Engineer: The target is a GNAT family N-acetyltransferase from Pediococcus, possibly one domain of it, with this sequence: MNKFELYHPILTEHFALDWLTHSKVRDIFELRHDPEIAKASDRDIDATIEDTTTYVNQMMRLVMNNEALIWGITDQNTHEFLGTFCIWDFDQAQKSASVRFEILRNQQHKGIMSEVLRRMSIFSFEELGLEKLFATALKNNTIARTLLEQVGFSAVASQTDNQNITLELNRH

The starting design is a 68-residue helical minibinder: MNEEFKRWLRFFLHFAKEHFEDATEEIKELFDEVLEIAIEVIKNPENFPELFEKFQEALEELWGKIMR

Predicted starting complex, target first:
Amino acid sequence: MNKFELYHPILTEHFALDWLTHSKVRDIFELRHDPEIAKASDRDIDATIEDTTTYVNQMMRLVMNNEALIWGITDQNTHEFLGTFCIWDFDQAQKSASVRFEILRNQQHKGIMSEVLRRMSIFSFEELGLEKLFATALKNNTIARTLLEQVGFSAVASQTDNQNITLELNRH
Amino acid sequence: MNEEFKRWLRFFLHFAKEHFEDATEEIKELFDEVLEIAIEVIKNPENFPELFEKFQEALEELWGKIMR
Repeated sequence: MNKFELYHPILTEHFALDWLTHSKVRDIFELRHDPEIAKASDRDIDATIEDTTTYVNQMMRLVMNNEALIWGITDQNTHEFLGTFCIWDFDQAQKSASVRFEILRNQQHKGIMSEVLRRMSIFSFEELGLEKLFATALKNNTIARTLLEQVGFSAVASQTDNQNITLELNRH
Repeated sequence: MNEEFKRWLRFFLHFAKEHFEDATEEIKELFDEVLEIAIEVIKNPENFPELFEKFQEALEELWGKIMR
């Protein structure tokens, strides 16, 4: 899997997934500084704008090294920043990767990530040639779990621990 | 030419296409500086690791200023 830099932009019916460096750092900071989003995603907040700038630079290097894919999600009409989507943890032998995603709190429950996740699952199978996708969520993150199950992900009992559940989606 | 450098250079050229014409004079000077470093990378292959890192850092500073 080479040429990760060429997968920008990707369009859904209503949204665009594009370079994170094309979004305002302050908009990304709003997402990453939000303690409820960070808790749901089991990560630390970005305390400062400089932390978020460092994050964007780190993600850019991963994309350029063909190690991960990350996008900012925007509305096609308003260009408003809505969240991020990431494909990472590639396994060449299993042809698998993991997905990770976040949406601004005021944009949740509007069907945005359902549309994005469906499109990006197709992209993963058809363009990246993957056979399987994984997602790991906190057990108490019922929003993420419900969304993943609605798209077709199923729990993997052997990969579940006390705090986290891993779900998978297989190519057909 | 090194494949990683080509990828970064392609990104820089696309970024410049999107932002250069409407940039302030200060930001246009930063675009020119990044381009000059890219040329030095090409002209000095024996110094590639140091010059390529310099190019990456300059480009990161540039997009951080534009996208703040």

Where does it sit?

Analyst: On a mostly helical patch that includes the target's Glu5, the stretch from Trp19 to Val25, and a helix face running from Thr53 to Asn65. The binder meets it with helices 1 and 3. Every structure and outcome here is computed, and none is measured.

Engineer: Each step is compared with the baseline, the best design so far. What does Glu60→Arg do in the binder's helix 3?

Analyst: Glu60 rests against the target's Asn57 and forms a salt bridge with its Arg61. The mutation is predicted to diminish binding sharply. No reliable pose emerges, probably because one positive charge now faces another.

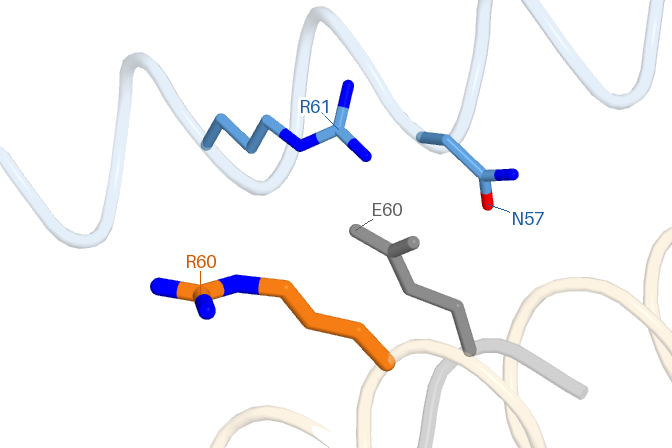
Glu60→Arg, with the old side chain gray, the new one orange, and the target's Asn57 and Arg61 blue. Here and below, any dashes link polar atoms that lie close in one sampled model; the text counts only contacts that most of the models share.

Engineer: And Glu60→Lys?

Analyst: Replacing that same partner of the target's Asn57 and Arg61 is again expected to hurt badly. The binder's placement becomes uncertain, and repulsion from Arg61 is a plausible cause here too.

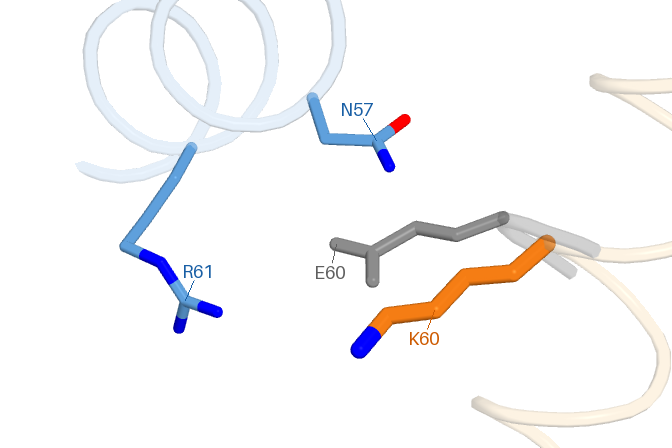
Glu60→Lys beside the target's Asn57 and Arg61.

Engineer: What about Arg7→Glu in helix 1?

Analyst: Arg7 lies against the target's Glu5 and Met64 and hydrogen-bonds to the Met64 backbone. This is predicted to diminish binding greatly, leaving no trustworthy pose. Glutamate cannot donate that hydrogen bond and likely repels Glu5.

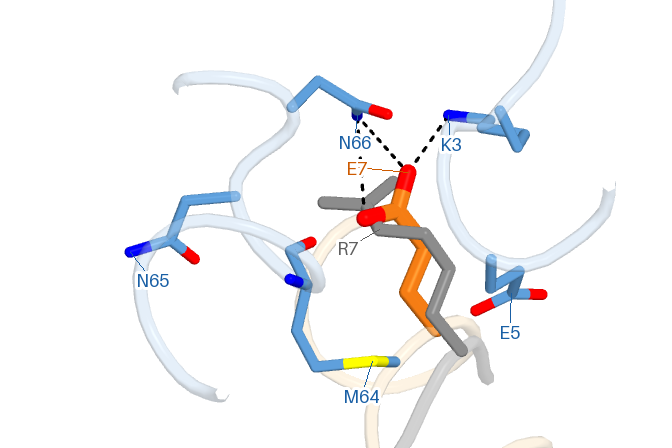
Arg7→Glu with the target's Lys3, Glu5, Met64, Asn65 and Asn66.

Engineer: How does Glu57→Thr in helix 3 fare?

Analyst: Glu57 only grazes the target's Arg61. Predicted binding is about the same, so the baseline stays. Threonine grazes Arg61 too, which suggests the charge here contributes little.

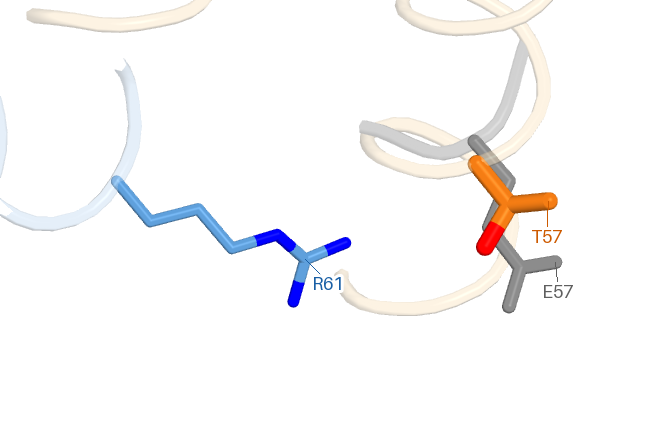
Glu57→Thr near the target's Arg61.

Engineer: And Phe11→Asp in helix 1?

Analyst: Phe11 nestles among the target's Trp19, Met60 and Met64. The mutation is expected to hurt severely. The complex has no dependable pose, presumably because a small, charged side chain cannot cover that hydrophobic patch and is costly to bury.

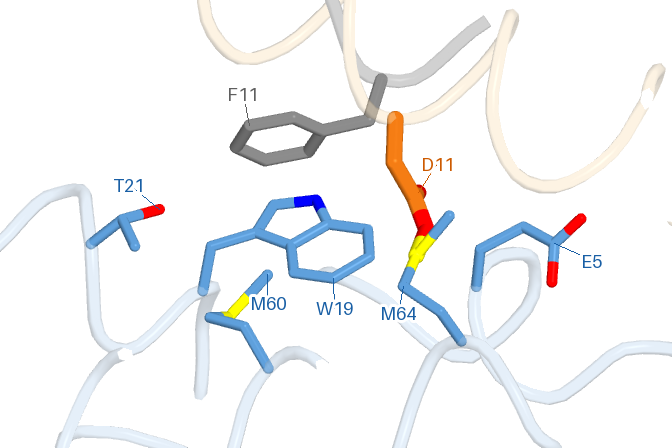
Phe11→Asp with the target's Glu5, Trp19, Thr21, Met60 and Met64.

Engineer: What happens with Glu60→Asp?

Analyst: This shortens the acid that meets the target's Asn57 and Arg61, and is predicted to diminish binding greatly. There is no reliable pose to inspect. Since the charge is unchanged, the carboxylate's position may matter.

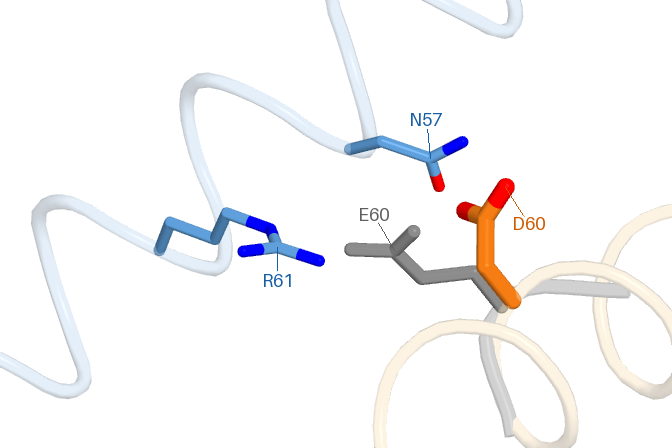
Glu60→Asp laid onto the earlier design's pose, with the target's Asn57 and Arg61.

Engineer: What about Gly64→Thr in helix 3?

Analyst: Gly64 has no lasting contact with the target. Threonine is expected to help greatly, and this design becomes the baseline. Thr64 sits against the target's Thr53. The binder's Phe11 also reaches the target's Thr21, while its Met67 trades the target's His22 and Ser23 for Val25 and Val56. The added side chain probably fills a gap, and replacing flexible glycine may steady the helix.

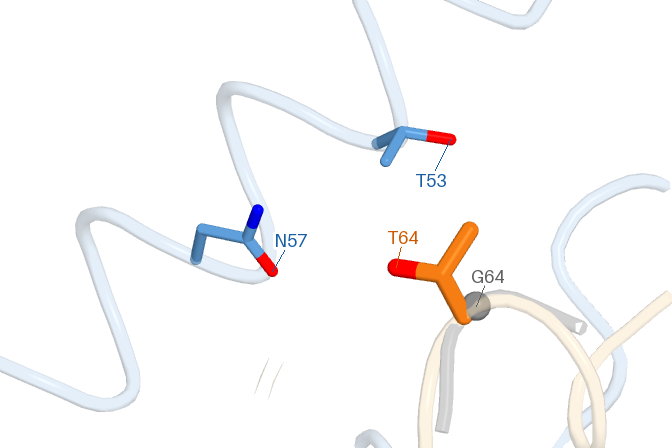
Gly64→Thr beside the target's Thr53 and Asn57.

Engineer: And Arg68→Asn, at the binder's tail?

Analyst: Arg68 hydrogen-bonds through its backbone to the target's Lys24. Little change in binding is expected, and arginine stays. Asparagine keeps the bond, likely because it needs no particular side chain. The binder's Phe15 also settles against the target's Thr21, without evident benefit.

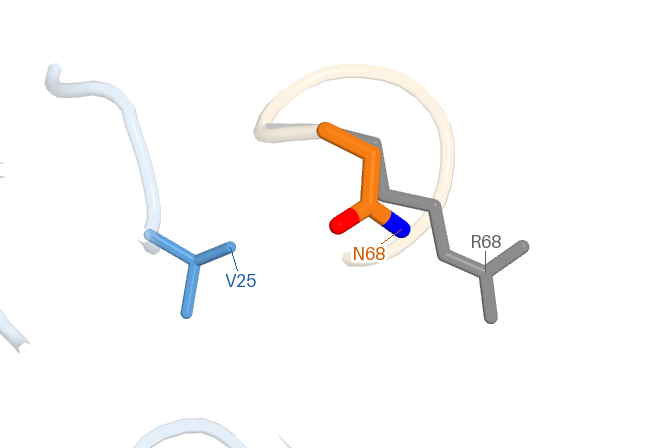
Arg68→Asn near the target's Val25.

Engineer: What does Phe15→Tyr do in helix 1?

Analyst: In the baseline, Phe15 just brushes the target's Thr21. Tyrosine is predicted to boost binding and joins Thr64 in the baseline. It hydrogen-bonds to the target's Thr21 backbone and lies against Thr21 and His22. The binder's His14 and His19 gain hydrogen bonds to that histidine, though its Phe11 loses contact with Thr21. The new hydroxyl plausibly anchors the ring and aligns its neighbours.

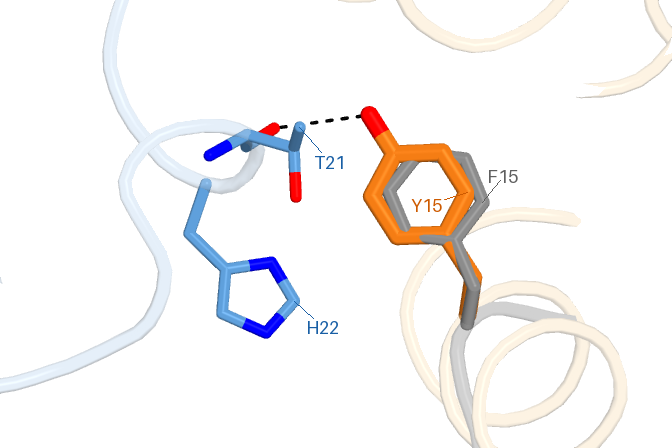
Phe15→Tyr with the target's Thr21 and His22.

Engineer: How about Arg68→Gln?

Analyst: Arg68 still has its backbone bond to the target's Lys24. The mutation is expected neither to help nor to hurt, and is not kept. The bond persists, again suggesting that the main chain does the work.

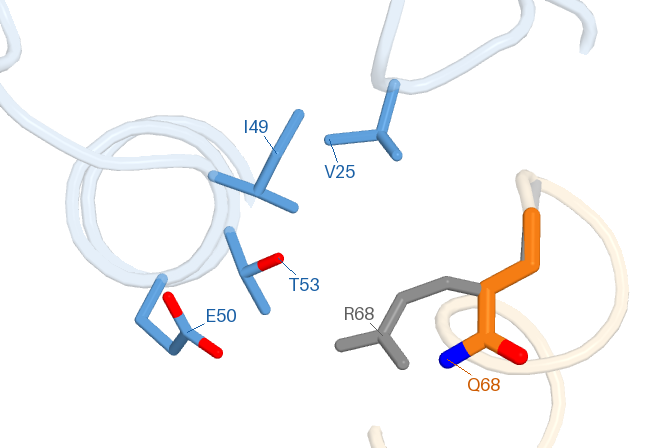
Arg68→Gln with the target's Val25, Ile49, Glu50 and Thr53.

Engineer: And Glu25→Pro in the binder's helix 2?

Analyst: Glu25 makes no steady contact with the target. Predicted binding hardly moves, so the baseline stands. Proline makes none either, and may be tolerated because it lies near the start of the helix, where its ring disrupts little.

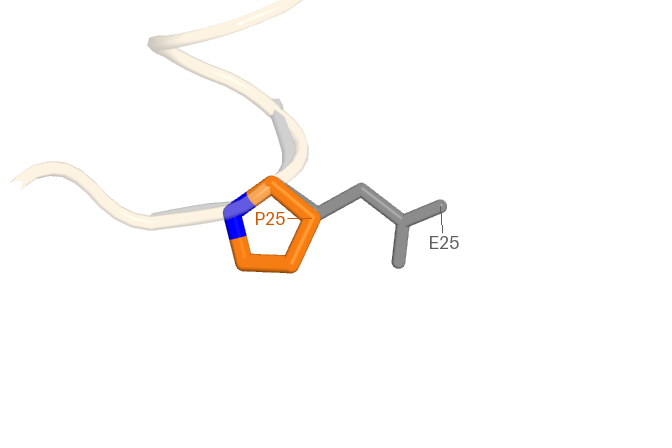
Glu25→Pro, with no target residue close enough to be drawn.

Engineer: What does Glu60→Ser do?

Analyst: Glu60 still touches the target's Asn57 and pairs with its Arg61. Binding is predicted to stay about level, and glutamate remains. Serine only skims Asn57, the salt bridge disappears, and the binder's Gln56 loses its contact with Arg61. The bridge therefore seems dispensable, at least in this baseline.

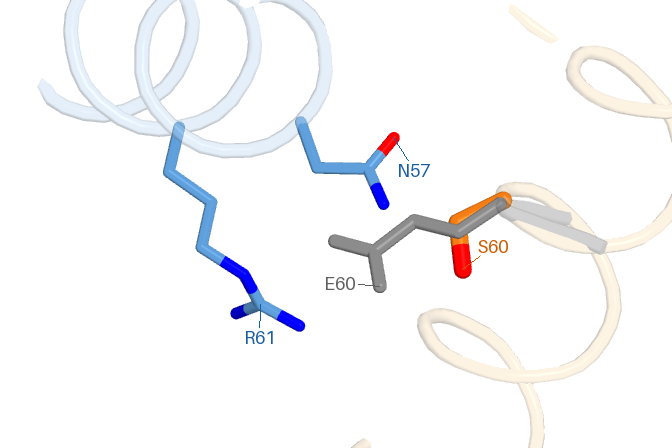
Glu60→Ser beside the target's Asn57 and Arg61.

Engineer: And Glu60→Asp, on this baseline?

Analyst: Starting from the same contacts with the target's Asn57 and Arg61, this step is expected to hurt, though less drastically than before. Aspartate keeps both, salt bridge included, while the binder's Gln56 loses Arg61. Serine loses that contact without penalty, so the contacts do not explain the result. Perhaps the shorter acid pairs only in a strained geometry.

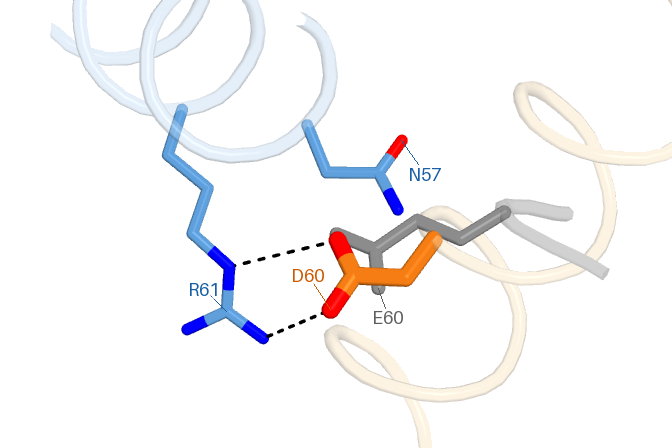
Glu60→Asp beside the target's Asn57 and Arg61.

Engineer: What about Met67→Tyr, at the end of helix 3?

Analyst: Met67 tucks against the target's Thr21, Val25 and Val56, and its backbone hydrogen-bonds to that of Val25. Tyrosine is predicted to diminish binding steeply. The binder can no longer be placed with confidence, possibly because a rigid, bulky ring does not fit where flexible methionine does.

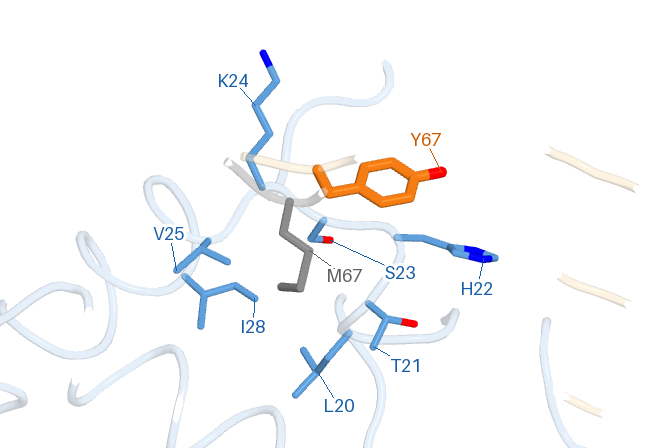
Met67→Tyr with the target's Leu20 through Val25 and Ile28.

Engineer: How does Glu18→Lys in helix 1 fare?

Analyst: Glu18 leans on the target's His22. No appreciable effect is predicted, and the baseline is unchanged. Lysine makes the same contact, so the sign of the charge appears unimportant.

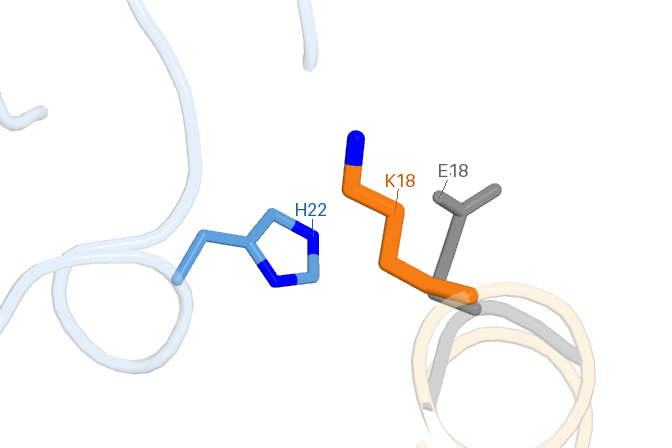
Glu18→Lys beside the target's His22.

Engineer: And Phe11→Leu?

Analyst: Phe11 covers the target's Trp19, Met60 and Met64. Leucine is expected to hurt a great deal. It reaches Trp19 and Met64 but misses Met60. The binder's Tyr15 loses its hydrogen bond to the target's Thr21 and its contact with His22. The salt bridge to the target's Glu5 passes from the binder's Arg10 to Arg7, which also hydrogen-bonds to the target's Asn66, and Arg10 ends up near the like charge of the target's Lys3. The smaller side chain probably underfills the patch and lets helix 1 shift.

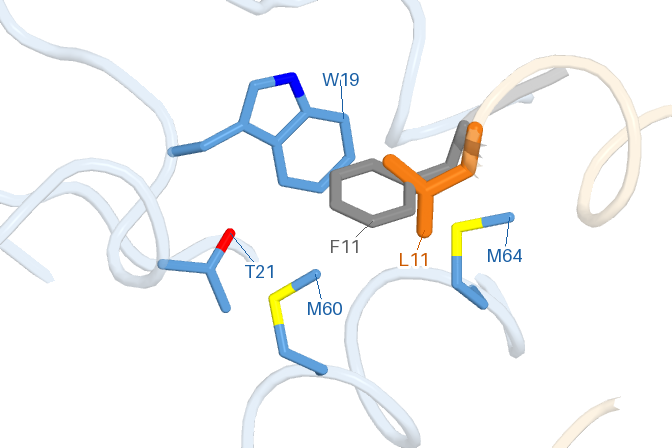
Phe11→Leu with the target's Trp19, Thr21, Met60 and Met64.

Engineer: Which design is best overall?

Analyst: The one carrying Gly64→Thr and Phe15→Tyr. Its interface is modelled with confidence, and it is predicted to bind far better than the start: MNEEFKRWLRFFLHYAKEHFEDATEEIKELFDEVLEIAIEVIKNPENFPELFEKFQEALEELWTKIMR

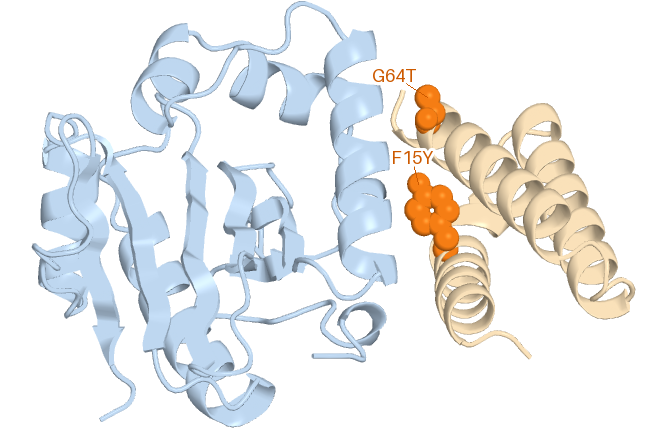
The final complex, with the target pale blue, the binder pale orange, and the side chains changed by Gly64→Thr and Phe15→Tyr as orange spheres.

Engineer: So what does this target want from a binder?

Analyst: On helix 1, the predictions favor phenylalanine at position 11 over the target's Trp19, Met60 and Met64, tyrosine at 15 to bond with its Thr21 backbone, and arginine at 7 beside its Glu5 and Met64. On helix 3, they favor threonine at 64 against the target's Thr53 and flexible, hydrophobic methionine at 67 against its Val25 and Val56. Glutamate suits position 60, facing the target's Arg61, although serine does about as well in the improved design. The binder's Trp8, Arg10 and Trp63 also line the interface, but no step tests them.

The predictions argue against aspartate or leucine at 11, glutamate at 7, tyrosine at 67, and a positive charge or aspartate at 60. Even conservative swaps can be costly at these closely fitted positions, whereas the mutations tried at 18, 25, 57 and 68 are expected to matter little.